Editing a nanobody against a YwqK family antitoxin

The target is a toxin-antitoxin system YwqK family antitoxin from Corallococcus aberystwythensis.

Target sequence: MASKSEDVASMDELEPDELLQMCCEGVPFTGVAVEFHLNGARRSEIEYVQGVQSGGSRDYSLEGVLVYEARYLNGGLHGLVREWFPNGCVKSEAQYEFGIEVNYREWNTSGELVESRAISPESQLFPILKDRRRAHEQA

Starting nanobody, numbered sequentially along the chain: QVQLQESGGGLVQAGGSLRLSCAASGSDLRIDAAGWYRQAPGKQREFVAISDFYHPFYAGSVKGRFTISRDNAKNTVYLQMNSLEPEDTAVYYCNVRIDGQVYWGQGTQVTVSA

Here is the predicted structure of the unmutated complex.
């Protein structure tokens, strides 16, 4: 019953079922899935709970530079999502809640902001976001 | 209400390429995960590729030859199939997870001739 949340598996040991749940030997996986570049450097780390992403997710270049980082809750993006250029400068940042993009910013390689957007109160997603915020607070 | 439409199948010679598409309609919510599966005659349906928001995963038999991708603006998932072999002949199905629910397409035939 009380097992670690840090079981680690190679991505090659996992296979999705027909419900798109990542499984180890047919059982939905809970733990951290890792993948390596051909040179042996870490390529990715993905946290799963019962076969769906929940927690942190990170990708690295061949040179070990963090190029992507995200947070998930029950398979949907939830929290900060960042991408970086290979030179280490931020490429983009977004805030997600319950799989819904709340805001987004993007920069070019010179550090200049080239895109900025935020969810509008007029968006069809906005009532859904508000309902999910309310439901989460009551849980 | 969510509907999936696969397209892009057909007949191709070995060594050729095809691009499958799977367009989702009927929901404003983002696809959380998408997959491609295939079923050859007399065989069980098997996993080909899956993608969450960022990470693609592939069956060993297609790694390096197939690429899953998506266009979020069109709510569409793709499978680029290169270096096709006769053993890739199958009906290809897409599925997607939206808001905790999984939806399946009706399938598209891919036939690879020697």
């Amino acid at each position: 019953m009380a097992s670690k949340s840090e079981d680690v598996a190679s991505m090659d040991e996992l296979e999705p079922d027909e419900l798109l749940q990542m499984c180890c030997e047919g059982v939905p996986f809970t733990g951290v899935a890792v993948e390596f570049h051909l040179n042996g450097a870490r390529r990715s780390e993905i946290e799963y709970v019962q076969g769906v992403q929940s927690g942190g997710s990170r990708d690295y270049s061949l040179e070990g530079v963090l190029v992507y980082e995200a947070r998930y809750l029950n398979g949907g993006l939830h929290g900060l999502v960042r991408e970086w250029f290979p030179n280490g400068c931020v490429k983009s940042e977004a805030q997600y809640e319950f799989g819904i993009e709340v805001n987004y910013r993007e920069w070019n390689t010179s550090g200049e902001l080239v895109e900025s957007r935020a969810i509008s109160p007029e968006s069809q997603l906005f009532p859904i976001l508000k309902d999910r915020r309310r439901a989460h607070e009551q849980a | 209400q969510v509907q999936l439409q696969e397209s892009g199948g057909g007949l191709v010679q070995a060594g050729g390429s095809l691009r499958l598409s799977c367009a989702a309609s009927g929901s404003d919510l983002r696809i959380d995960a998408a997959g491609w599966y295939r079923q050859a005659p007399g065989k069980q349906r098997e996993f080909v590729a899956i993608s969450d928001f960022y990470h693609p995963f592939y069956a060993g038999s297609v790694k390096g030859r197939f690429t899953i991708s998506r266009d979020n603006a069109k709510n569409t998932v793709y499978l680029q199939m290169n270096s096709l072999e006769p053993e890739d002949t199958a009906v290809y199905y897409c599925n997607v997870r939206i808001d905790g629910q999984v939806y399946w397409g009706q399938g598209t035939q891919v036939t690879v001739s020697a």

All structures and binding outcomes here are computational estimates, and none has been measured.

The first variant carries G35S in CDR1, and it is a far poorer predicted binder than the starting design. G35 only grazes the target's L20, and with serine the model cannot place the nanobody reliably. There may be no room here for even a small side chain.

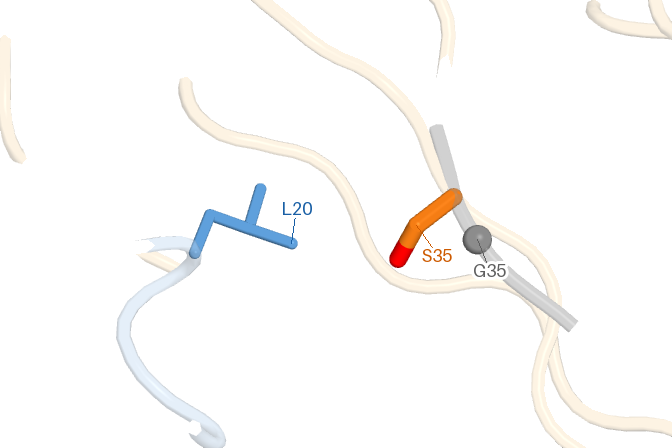
G35S near the target's L20, with the old side chain in gray, the new one in orange and target residues in blue. Dashes in these pictures mark polar contacts in a single prediction; the text goes by what most predictions agree on, which may be fewer bonds.

D28I, also in CDR1, is far inferior by the score. Aspartate rests against the target's Q124, and isoleucine touches both Q124 and L125. However, the binder's I50, D52 and H55 lose contacts with the target's M22, Q53 and S57, respectively. A local hydrophobic gain seems to come at the expense of CDR2's fit.

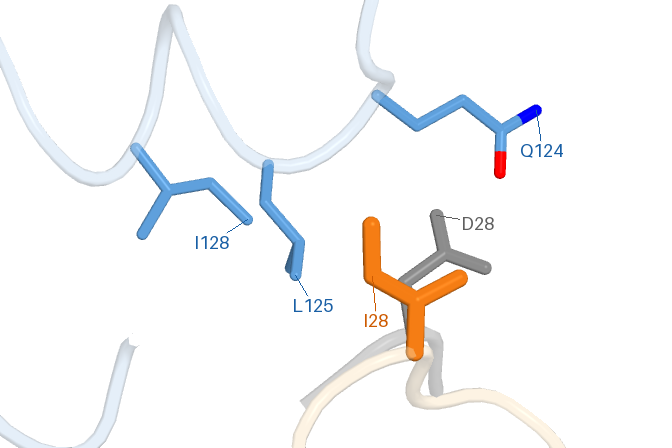
D28I with the target's Q124, L125 and I128.

D28V puts a smaller side chain at the same position and is predicted to be severely damaging. Where aspartate met the target's Q124, valine leaves the binding arrangement uncertain. Both replacements are hydrophobic and branch close to the backbone, so the loop may need aspartate's polarity or shape.

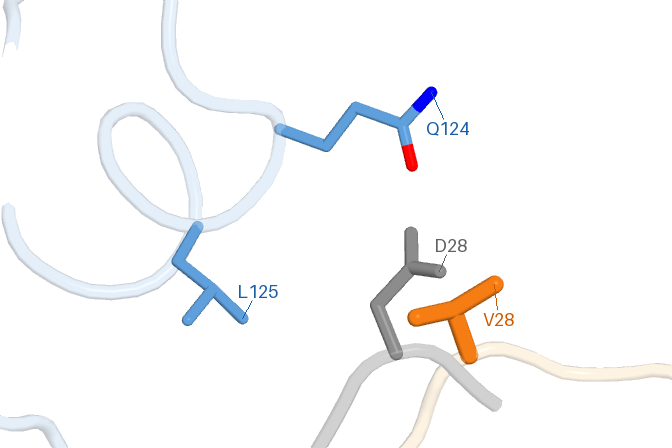
D28V with the target's Q124 and L125.

With R30W in CDR1, the variant is a much poorer predicted binder. Arginine only brushes the target's Y96, whereas tryptophan lies against the target's G99 and R132 and hydrogen bonds to that glycine's backbone. Meanwhile, the binder's I50 and H55 lose the target's M22 and Y68. Accommodating the large ring may shift the nanobody away from more useful contacts.

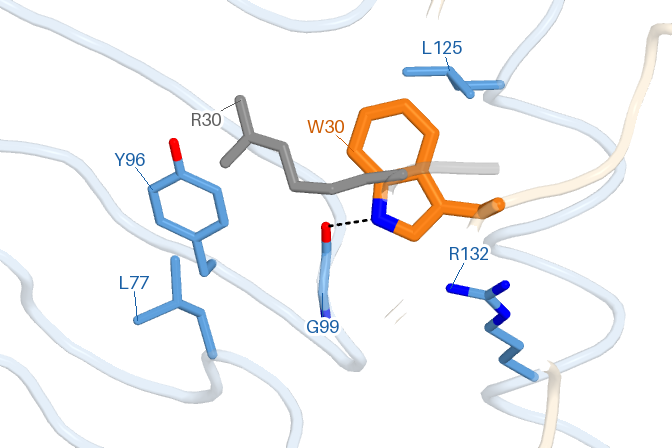
R30W with the target's L77, Y96, G99, L125 and R132.

V102L in CDR3 is predicted to be highly damaging. Valine sits against the target's L19, but with leucine no dependable complex emerges. Both side chains are hydrophobic, which suggests that length or branching matters here.

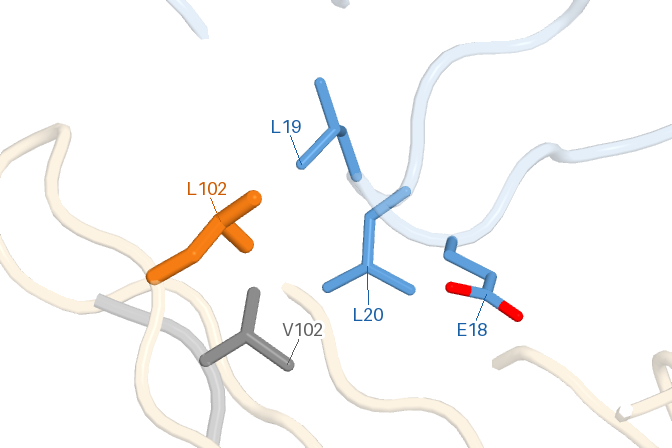
V102L with the target's E18, L19 and L20.

The next edit, R97H in CDR3, makes the design far inferior by the score. Arginine donates a hydrogen bond to the backbone of the target's L20, and the histidine variant has no trustworthy placement. Shorter and usually uncharged, histidine probably cannot reach the same partner.

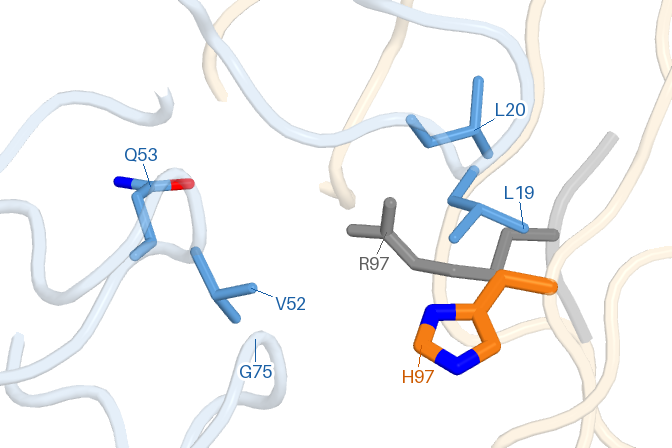
R97H with the target's L19, L20, V52, Q53 and G75.

F53K in CDR2 gives a far poorer predicted binder. Phenylalanine makes a hydrophobic contact with the target's L77, while lysine leaves the model unsure how the proteins meet. A flexible, charged chain is plausibly a poor substitute for a ring on this nonpolar patch.

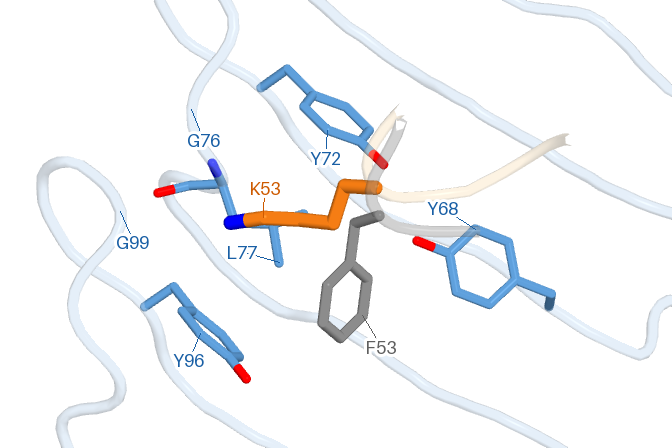
F53K, laid onto the earlier design's pose, with the target's Y68, Y72, G76, L77, Y96 and G99.

V96I adds a single carbon in CDR3 and is predicted to be very damaging. Valine has only marginal contact with the target's L20, yet the isoleucine variant cannot be positioned with confidence. The contacts do not explain so large an effect.

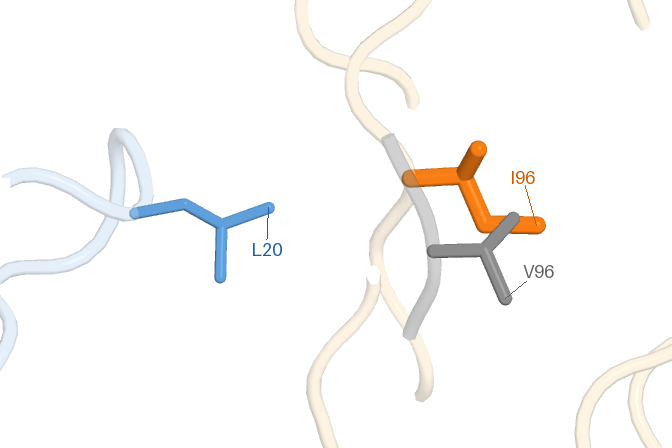
V96I near the target's L20.

For D99H in CDR3, the result is far inferior by the score. Aspartate forms a salt bridge with the target's R132, and with histidine the modelled complex becomes unreliable. Removing the negative charge that complements this arginine is the likely cause.

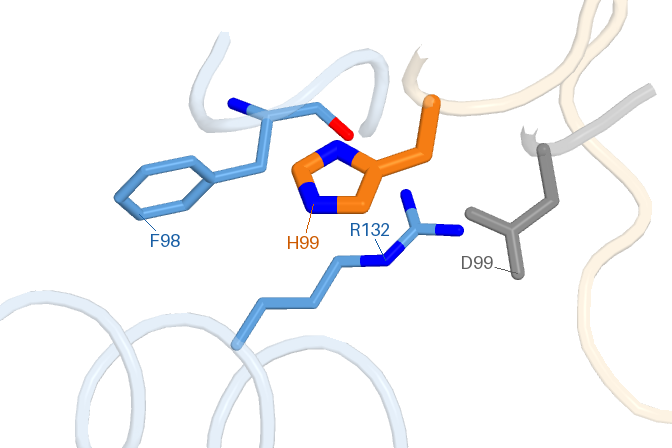
D99H with the target's F98 and R132.

N95E, also in CDR3, yields a much poorer predicted binder. Asparagine lies against the target's L20, whereas glutamate produces no convincing arrangement. A longer, negative side chain probably suits neither that leucine nor the target's nearby acidic D17 and E18.

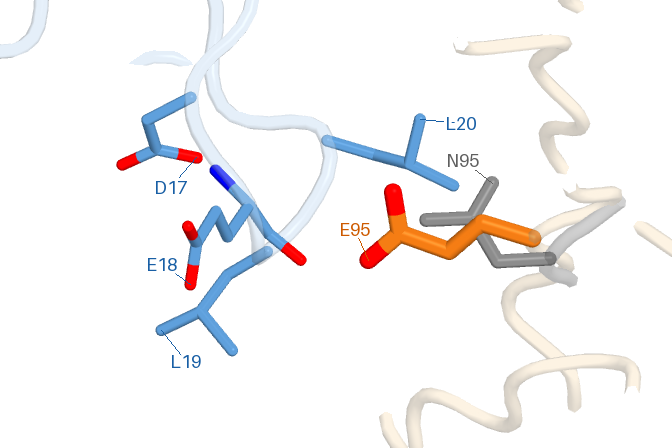
N95E with the target's D17, E18, L19 and L20.

Y54R in CDR2 is predicted to be advantageous, and this variant replaces the starting sequence as the best design so far. Tyrosine leans on the target's D59 and Y68. Arginine keeps the Y68 contact and forms salt bridges with the target's D59 and E83, so the gain probably comes from matching an acidic patch with a long, positive side chain.

The surrounding interface adjusts too. The binder's L29 gains the target's I100, and R97 settles against the target's L20 and V52. The binder's F53 loses the target's L77, and H55 loses S57 and Y68, so these particular contacts appear dispensable in this setting.

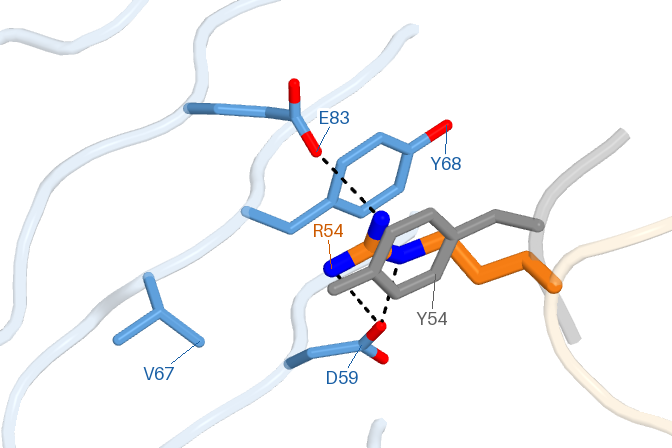
Y54R with the target's D59, V67, Y68 and E83.

Added to the Y54R design, H55Y in CDR2 is far inferior by the score. Histidine touches the target's I46 and D59 and hydrogen bonds to D59. Tyrosine retains the D59 interactions but trades I46 for the target's R43, while the binder's Y37 loses contact with the target's E18. Since the hydrogen bond survives, histidine's compact fit against I46 may be what is missed.

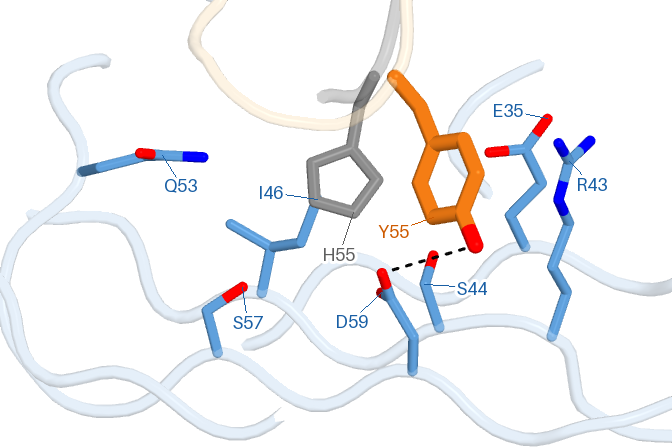
H55Y with the target's E35, R43, S44, I46, Q53, S57 and D59.

L29F in CDR1, again made on the Y54R design, is a poorer predicted binder. Leucine nestles against the target's I100 and I128, whereas phenylalanine leaves both and only skims the target's R132. The rigid ring seems to fit these isoleucines less well.

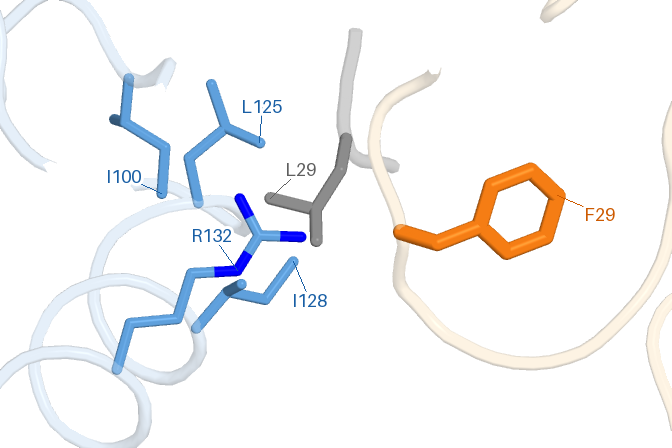
L29F with the target's I100, L125, I128 and R132.

F57K in CDR2 is superior by the score to Y54R alone, and the variant with both edits becomes the best design so far. Phenylalanine rests on the target's M11 and M22. Lysine instead hydrogen bonds to the backbone of the target's M11 and L14 and lies along E15. Elsewhere, the binder's W104 gains a hydrogen bond to the backbone of the target's E18, while Y37 loses contact with that residue.

Backbone carbonyl oxygens are good partners for lysine's amino group, and this stretch of the target is acidic, which may explain the gain. The same exchange fared very differently at binder position 53, where the ring's partner was a leucine side chain.

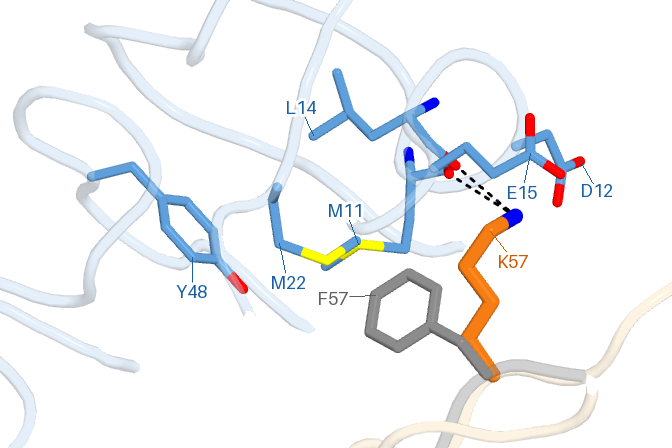
F57K with the target's M11, D12, L14, E15, M22 and Y48.

L29F, now combined with Y54R and F57K, is predicted to be damaging. This time phenylalanine touches the target's I128 and R132, but it still loses leucine's contact with I100. The binder's Y37 and D99 add contacts with the target's E18 and R132, without making up the deficit. The loss of I100 is common to both L29F variants and is a plausible cause.

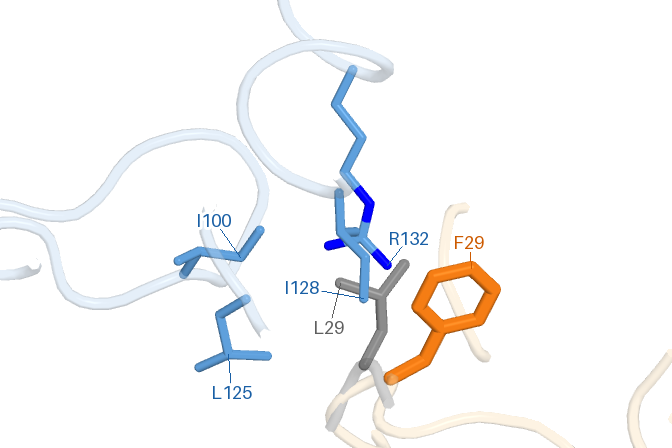
L29F in the Y54R and F57K design, with the target's I100, L125, I128 and R132.

P56A in CDR2 is predicted to be tolerated, scoring about level with the best design so far, and is not carried forward. Proline only grazes the target's E35, and alanine has no consistent partner. The binder's Y37 gains the target's E18, and F53 gains Y72 and L77. In exchange, the binder's I50 loses the target's M22, V102 loses L20, and W104 loses its hydrogen bond to E18. These shifts may roughly cancel.

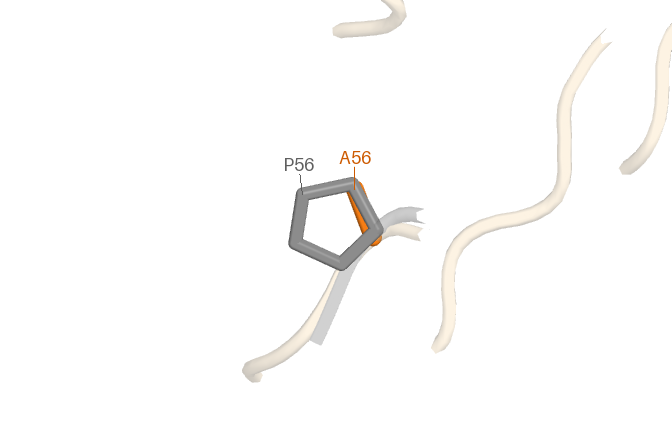
P56A, with no target residue close enough to be drawn.

The best design overall carries Y54R and F57K. It is a far better predicted binder than the starting nanobody, and its interface is modelled with confidence.

Final sequence: QVQLQESGGGLVQAGGSLRLSCAASGSDLRIDAAGWYRQAPGKQREFVAISDFRHPKYAGSVKGRFTISRDNAKNTVYLQMNSLEPEDTAVYYCNVRIDGQVYWGQGTQVTVSA

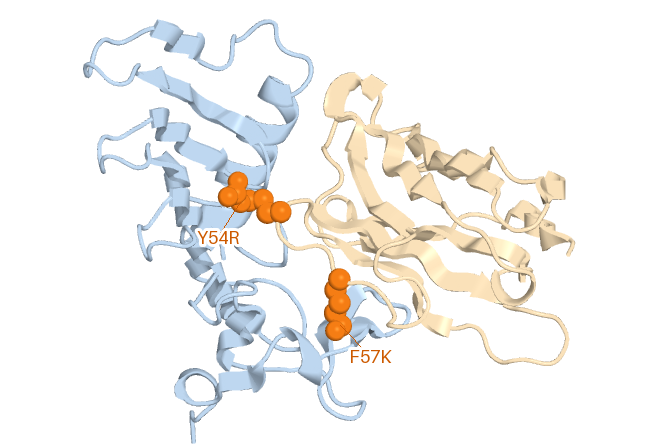
The whole final complex, with the target in pale blue, the binder in pale orange and the side chains that differ from the start as orange spheres.

Against this target, the predictions favor charges placed next to suitable partners. These are arginine at binder position 54 for the target's D59 and E83, lysine at 57 for the backbone of the target's M11 and L14, and aspartate at 99 for the target's R132. They also favor keeping the binder's long R97, which hydrogen bonds to the backbone of the target's L19 and L20.

Elsewhere, the preference seems to be for a close fit: leucine at binder position 29 against the target's I100 and I128, histidine at 55 against I46 and D59, and neutral asparagine at 95 and compact valine at 102 around the target's L20. The binder's Y37, R45, F47, I50 and W104 meet the target's stretch from P16 to M22, and D52 hydrogen bonds to the target's Q53, although none of these positions was varied.

The predictions argue against enlarging the binder's G35, V96 or V102, placing bulkier aromatic side chains at 29, 30 or 55, making D28 hydrophobic, or adding charge at 53 or 95. Position 56 tolerates alanine without benefit. New contacts alone are a poor guide, and the favored edits are those that match the target's local charge and hydrogen bonding while leaving most of the interface in place.